The target is an HNH endonuclease signature motif containing protein from an unclassified Plantibacter, possibly just one domain of it.

Target sequence: TRLFTRGQKLALAERDGGCAWTGCTHPPSFTEAHHITWWSQGGPTNLDNGVLLCPFHHHRIHDDHWTITIQNSVPWFIPPSDIDRHQTPIRGGRIHLAA

Starting binder sequence: QEEEELSNEAYKKVAEAGFKLFLIKDELIDALKNPDEYTDEEKEELYEESKKIRSSTKEVIKNYKKYITPEMLAFMKSMIKIMSEFIKFAEKNQ

Modelled complex:
């Protein structure tokens, strides 16, 4: 099952708020649901392996070799070392007020 | 105050229309490209949803065009074309 279901895409939209890249304001309609580990490489179709990205940030992440990870339902963007030698993870998605 | 409430409702309608299109887009495109991977029941459900969503999207454009960004309008128009293509496909195979 390669495609994210409508239920999964709804959940991704609630989690990410639209494009998950930090500070991006693109709403879900301008995004696609992408596998973090590509489906062709065995990546599962589930929320822990999915992220919403607009075309611009999808290309930037891919071309610049950023790593994406989902931790506690929060997407994180890890820069490659040639962009940030410390590879400090950057929190993605819309900022949530801590309860 | 009345104008602010009307514009807030208009932006909400536009966002809701865009979100419905976001939810159906990948499945619709995939069903056009790979119809044999979908059951007749799945295609019938997509057909009925496509008719409903296309009609409501056209209504949102007609009624709220000044609240729609050029980028969202282009997205809505492209999705109307894709839904129309699927509707023709489904009706041809009925």
């Amino acid at each position: 099952t390669r495609l994210f279901t409508r239920g999964q895409k709804l959940a991704l939209a609630e989690r990410d708020g639209g494009c998950a890249w930090t500070g991006c304001t693109h709403p879900p309609s301008f995004t696609e649901a992408h596998h973090i580990t590509w489906w062709s490489q065995g990546g599962p179709t589930n929320l822990d392996n999915g992220v919403l990205l607009c075309p611009f940030h999808h290309h930037r992440i891919h071309d610049d070799h950023w790593t994406i990870t989902i931790q506690n339902s929060v997407p994180w963007f890890i820069p490659p070392s040639d962009i940030d030698r410390h590879q400090t993870p950057i929190r993605g998605g819309r900022i949530h007020l801590a309860a | 105050q009345e104008e602010e409430e009307l514009s807030n409702e208009a932006y909400k309608k536009v966002a809701e229309a865009g979100f419905k299109l976001f939810l159906i887009k990948d499945e619709l495109i995939d069903a056009l490209k790979n119809p044999d991977e979908y059951t007749d029941e799945e295609k019938e459900e997509l057909y009925e949803e496509s008719k409903k969503i296309r009609s409501s999207t056209k209504e949102v454009i007609k009624n709220y065009k000044k609240y729609i960004t050029p980028e969202m309008l282009a997205f809505m128009k492209s999705m109307i074309k894709i839904m129309s293509e699927f509707i023709k496909f489904a009706e041809k195979n009925q």

All structures here are computed, and the effect of each replacement is inferred from those predictions rather than measured.

## Trial 1: position 19

Problem: The starting minibinder is our first template, the best design so far. What happens if we replace F with I at position 19, in its first helix?

Solution: Computed binding goes down. F19 rests against the target's L10, A13 and P28, while I19 reaches only P28. The smaller, branched side chain probably cannot span this nonpolar patch.

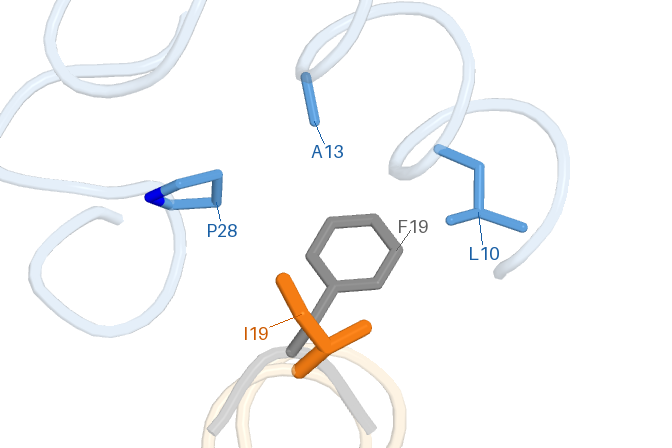
F to I at position 19 near target L10, A13 and P28, with the old side chain gray, the new one orange and target residues blue. These views use one predicted model apiece and draw its polar contacts as dashes; the text follows the consensus of the predictions, so the two can differ.

## Trial 2: position 22

Problem: What about F to M at position 22, one turn along?

Solution: This is predicted to destabilize the complex severely. F22 nestles among target K9, P28, S29 and L52, and its backbone hydrogen-bonds to K9. With M22, the binder has no reliable placement. Methionine is also hydrophobic, so the ring's shape and rigidity may be what matters.

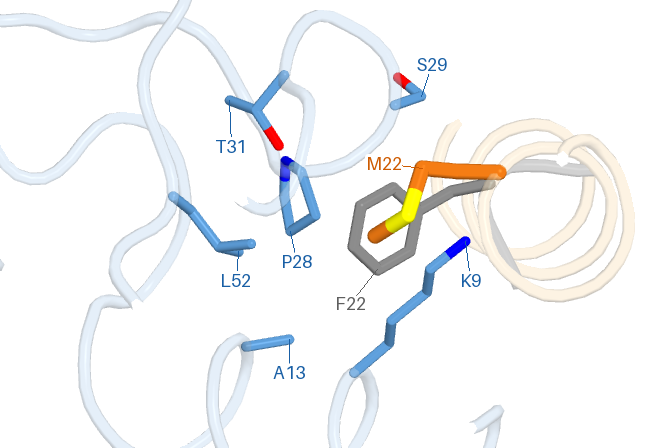
F to M at position 22, with target K9, P28, S29 and L52.

## Trial 3: position 75

Problem: How does F to L at position 75, in the third helix, compare?

Solution: It ranks higher and becomes the template. F75 touches only target S29, whereas L75 also meets F30, suggesting that leucine fits better beside that ring. Elsewhere, the backbone hydrogen bond to target K9 passes from binder F22 to L23.

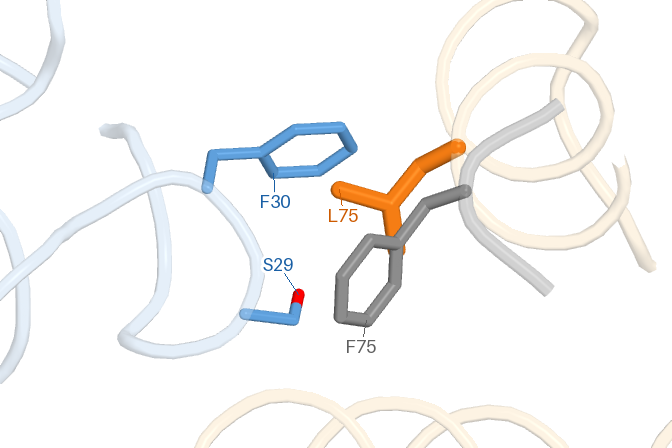
F to L at position 75, beside target S29 and F30.

## Trial 4: positions 22, 23 and 71

Problem: What comes of combining F to Q at position 22, L to M at 23 and E to D at 71?

Solution: Computed binding falls sharply, and no dependable pose emerges. In the template, F22 and L23 engage the target around K9, while E71 contacts its H26 and F30. Losing the ring at 22 is a plausible cause, given trial 2, but the effects cannot be separated.

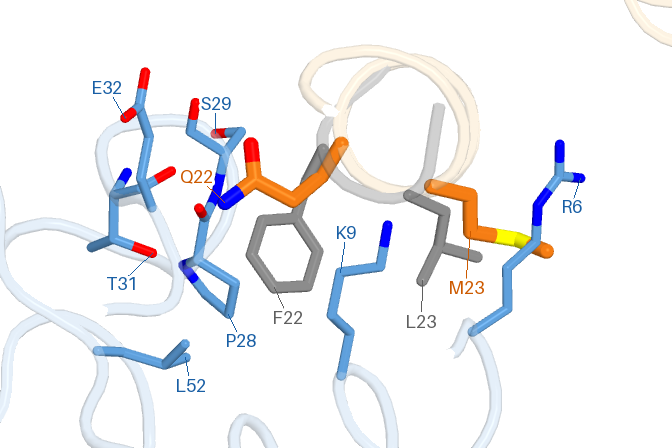
F to Q at position 22 and L to M at 23, laid onto the template's pose near target K9, P28 and L52.

## Trial 5: positions 30 and 46

Problem: What do D to E at position 30 and L to A at 46 do together?

Solution: The pair is predicted to diminish binding. Like D30, E30 forms a salt bridge with target R2 and lies against L3. In the second helix, A46 loses only a glancing contact with target R6. The contacts do little to explain the drop.

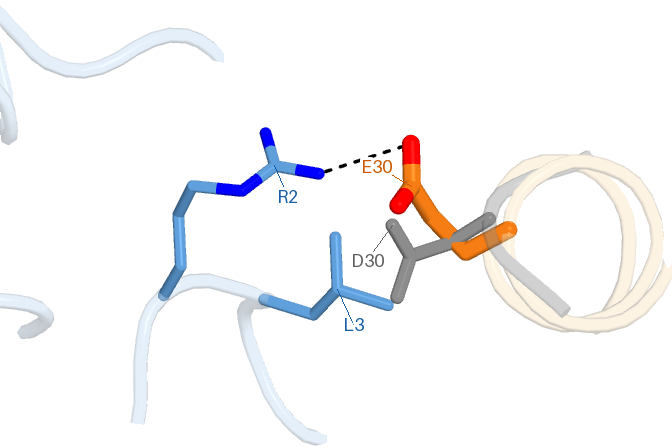
D to E at position 30, with target R2 and L3.

## Trial 6: positions 30, 49 and 75

Problem: How does the binder fare with D to P at position 30, E to D at 49 and L to F at 75?

Solution: It ranks far lower. P30 loses the salt bridge to target R2 and may distort the helix, as proline often does. D49 keeps the bridge to target R6, but F75 gives up contact with target F30. The losses at 30 and 75 could both contribute.

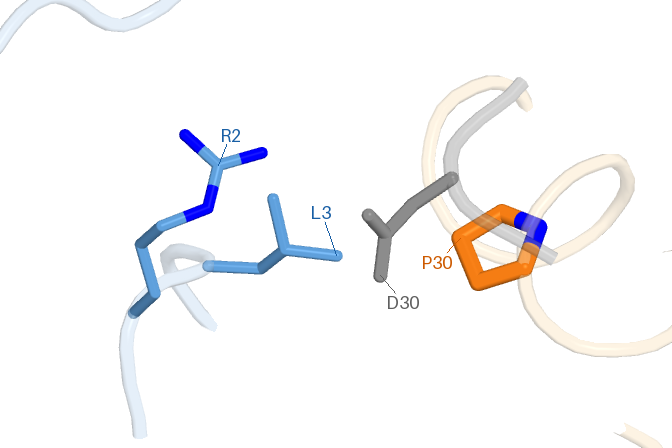
D to P at position 30, near target R2 and L3.

## Trial 7: position 72

Problem: What is the effect of M to D at position 72, in the third helix?

Solution: The replacement is predicted to be harmful. M72 leans on target F30, while D72 makes no lasting contact. A short, charged side chain is probably a poor partner for that aromatic ring.

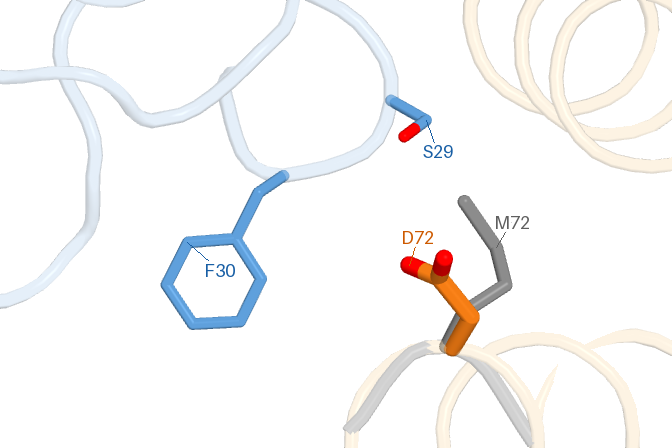
M to D at position 72, near target S29 and F30.

## Trial 8: position 15

Problem: Does A to V at position 15, in the first helix, matter?

Solution: Computed binding stays about level, so the template stands. Neither residue touches the target consistently here, and a new salt bridge from binder E37 to target R2 brings no evident gain.

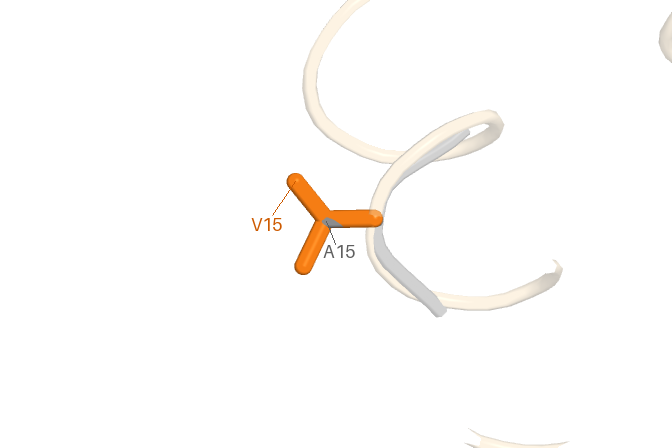
A to V at position 15, with no target residue close enough to draw.

## Trial 9: positions 27 and 30

Problem: What if the first helix gets E to R at position 27 and D to N at 30?

Solution: The predicted complex is strongly destabilized, with no trustworthy pose. E27 pairs with target R6 and K9, and D30 with R2. Reversing one charge and removing the other likely spoils the match to this positive surface.

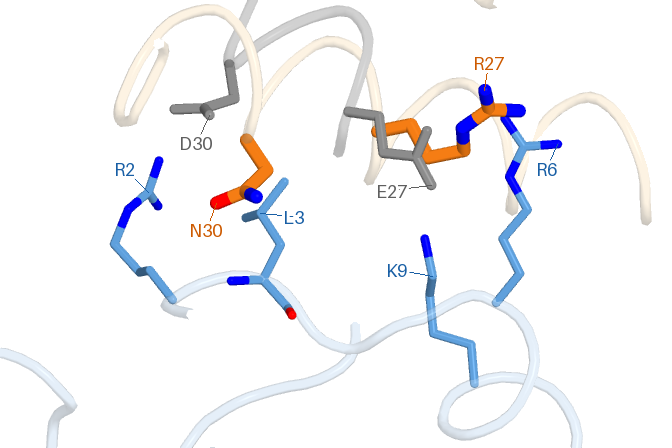
E to R at position 27 and D to N at 30, laid onto the template's pose near target R2, R6 and K9.

## Trial 10: positions 24, 71 and 75

Problem: Where do I to S at position 24, E to V at 71 and L to F at 75 leave the design?

Solution: It ranks much lower, and its placement is uncertain. I24 only grazes target R6, but E71 hydrogen-bonds to target H26, which a valine side chain cannot do. Both E71 and L75 also touch target F30, so weakened contacts there may share the blame.

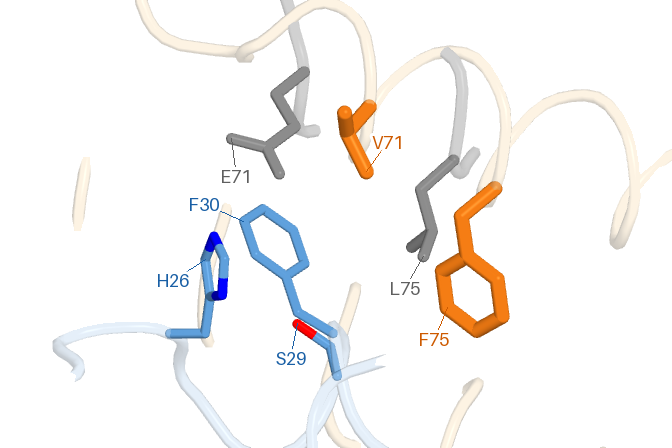
L to F at position 75 and E to V at 71, with target H26, S29 and F30.

## Trial 11: position 34

Problem: What does N to Q at position 34, in a loop, change?

Solution: It is predicted to be harmless, and the template stays. Both amides merely brush target R2, so the extra length seems to matter little.

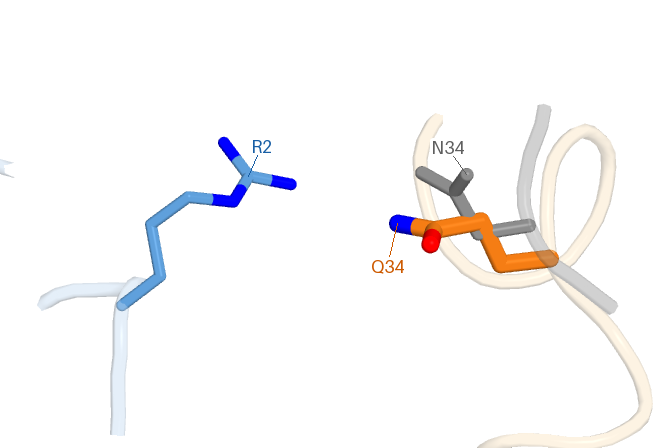
N to Q at position 34, near target R2.

## Trial 12: position 27

Problem: How does E to K at position 27 fare on its own?

Solution: Computed binding drops steeply. The salt bridges to target R6 and K9 vanish, and K27 lies against target L3 instead. New contacts elsewhere do not compensate. Together with trial 9, this points to a need for negative charge here.

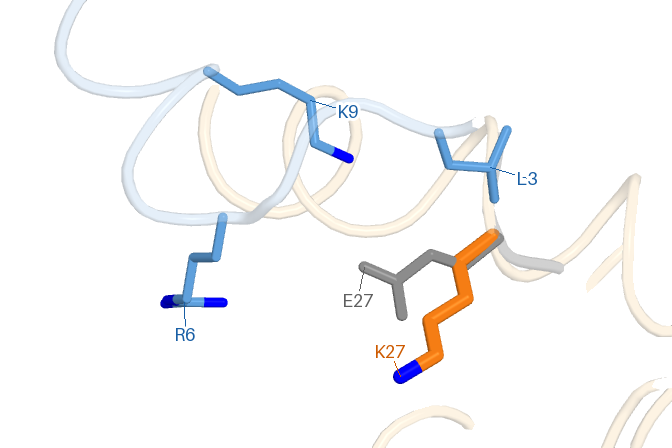
E to K at position 27, with target L3, R6 and K9.

## Trial 13: positions 23 and 75

Problem: What follows from L to A at position 23 and L to H at 75?

Solution: The pair is predicted to be very harmful, leaving no convincing pose. L23 hydrogen-bonds to target K9 through the backbone, and L75 sits against target S29 and F30. Alanine removes bulk and histidine adds polarity, and either could loosen the fit.

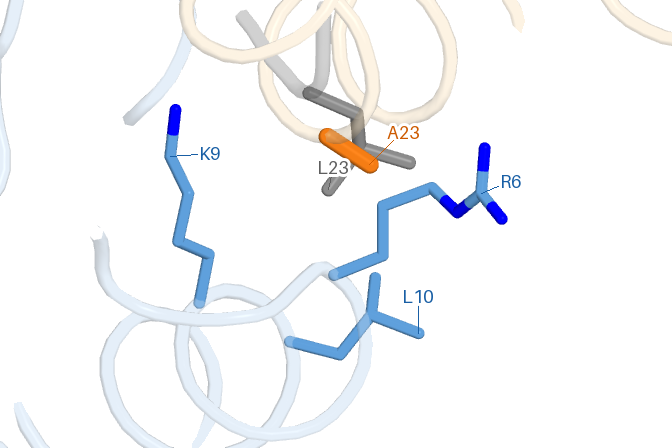
L to A at position 23, near target R6, K9 and L10.

## Trial 14: positions 15, 71 and 83

Problem: What happens with A to V at position 15, E to D at 71 and M to A at 83?

Solution: The combination is predicted to boost binding and becomes the template. V15 now touches target P27, and both V15 and F19 make backbone hydrogen bonds to target S29. D71 loses the bond to target H26 and only skims F30, while neither residue at 83 holds a contact. Binder E49 also loses its bridge to target R6.

The binder may sit more snugly against the target's P27 to S29 stretch. Yet V15 alone was neutral in trial 8, so no single replacement earns the credit.

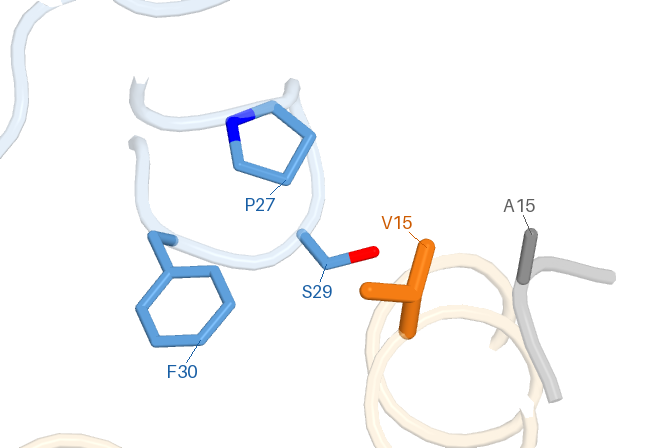
A to V at position 15, with target P27, S29 and F30.

## Trial 15: positions 23, 26 and 30

Problem: How does the first helix respond to L to V at position 23, D to E at 26 and D to N at 30?

Solution: The design ranks far lower. V23 touches target R6 instead of K9 and L10. E26 keeps the salt bridge to K9 but comes close to the target's negative E32. N30 trades the bridge to target R2 for a hydrogen bond. Each is a plausible cost.

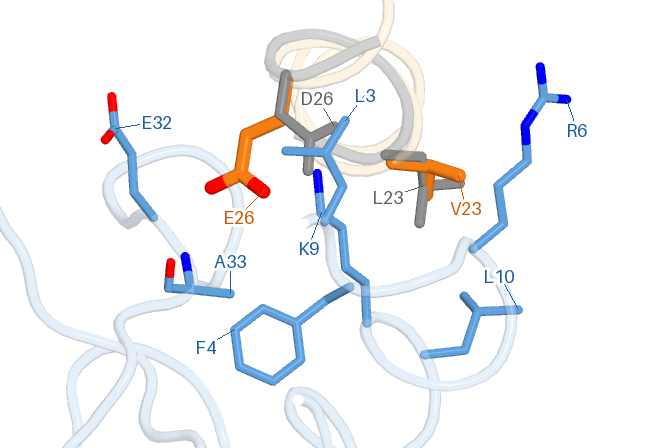
D to E at position 26 and L to V at 23, with target R6, K9, L10 and E32.

## Trial 16: position 55

Problem: Does S to K at position 55, in the second helix, make a difference?

Solution: Computed binding hardly moves, and the template is kept. Neither side chain has a stable target contact, which likely explains the tolerance.

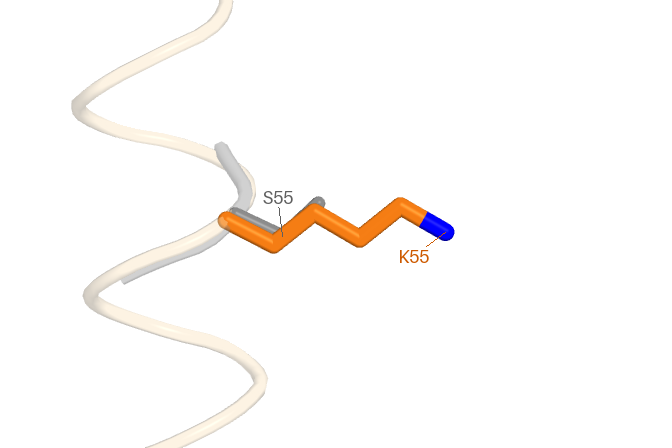
S to K at position 55, with no target residue within drawing range.

## Trial 17: position 48

Problem: And E to K at position 48, in the same helix?

Solution: This is predicted to be neutral and is not carried forward. Unlike position 27, position 48 has no regular partner on the target, so its charge appears to matter little.

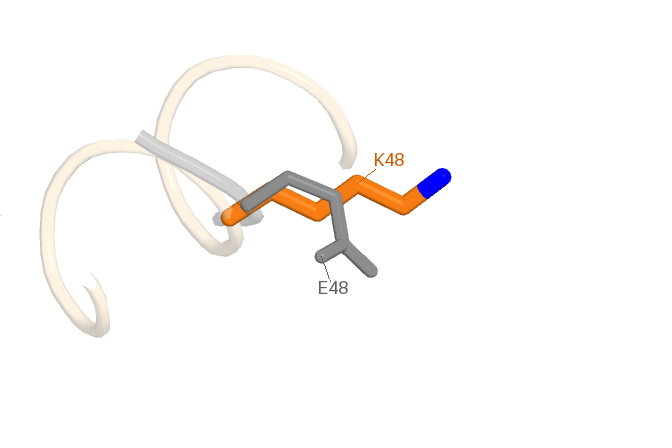
E to K at position 48, with no target residue near enough to show.

## Trial 18: positions 21 and 38

Problem: What do L to F at position 21 and Y to W at 38 bring?

Solution: They are predicted to stabilize the complex, giving a new template. In the loop, Y38 scarcely reaches target L3, whereas the broader W38 settles against it. Binder D71 also gains a hydrogen bond to target H26. Position 21 holds no target contact either way, so tryptophan is the likelier contributor, though it was not tested alone.

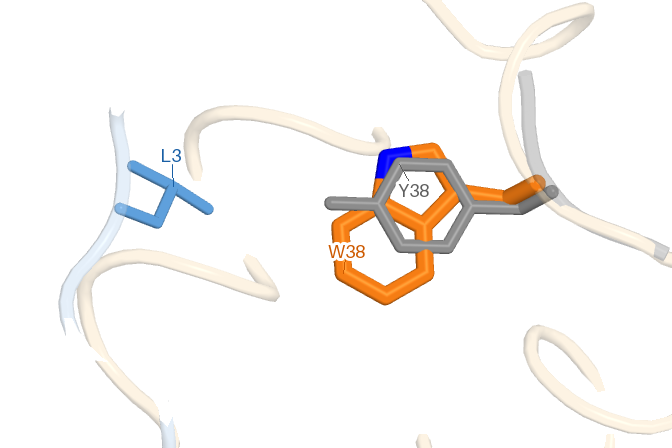
Y to W at position 38, beside target L3.

## Trial 19: positions 2, 17 and 68

Problem: What is the result of E to L at position 2, A to V at 17 and I to M at 68?

Solution: The design ranks about the same, so the template remains. None of these positions keeps contact with the target, before or after. Elsewhere, contacts come and go, with binder E49 taking over from E45 at target R6.

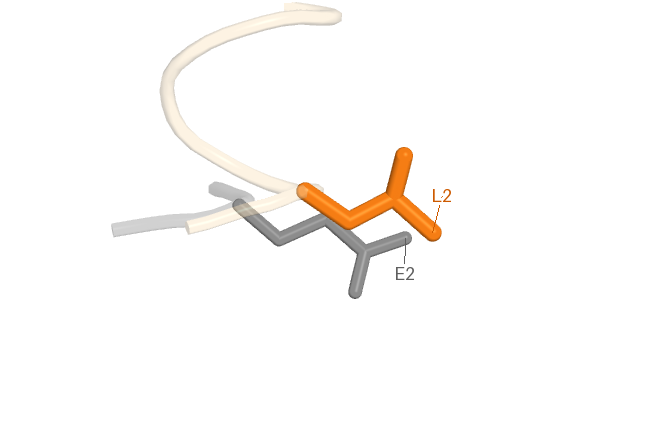
E to L at position 2, with no target residue close enough to draw.

## What the predictions favor

The best design comes from trial 18 and ranks far above the start, with a confidently predicted interface. It carries A to V at position 15, L to F at 21, Y to W at 38, E to D at 71, F to L at 75 and M to A at 83.

Final binder sequence: QEEEELSNEAYKKVVEAGFKFFLIKDELIDALKNPDEWTDEEKEELYEESKKIRSSTKEVIKNYKKYITPDMLALMKSMIKIASEFIKFAEKNQ

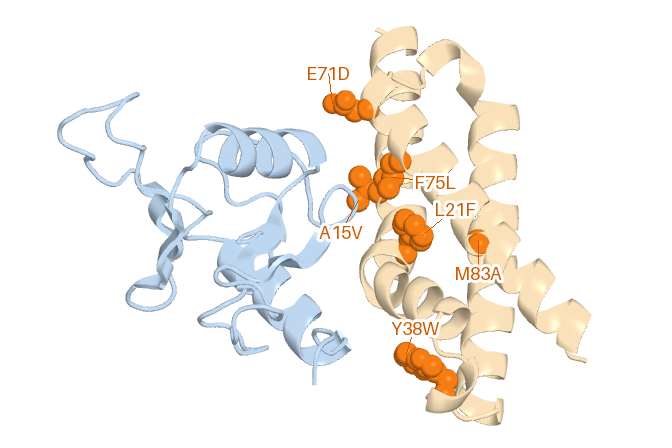
The final complex, with the target pale blue, the binder pale orange and side chains that differ from the start as orange spheres.

The predictions favor aromatic rings at binder positions 19 and 22, covering target L10, A13, P28 and L52, with L23 alongside. They also favor acids facing the target's positive residues: D26 at K9, E27 at R6 and D30 at R2. The evidence is clearest for E27, the only one of these replaced alone.

Around this core, binder M72 and L75 give target F30 nonpolar partners. V15 against target P27 and W38 against target L3 look useful, though each helped only in combination.

The replacements to avoid are those that remove the rings at 19 or 22, put positive charge at 27, place aspartate at 72 or restore phenylalanine at 75. Every variant that altered L23 or D30 also ranked lower, always alongside other changes, so both are best kept.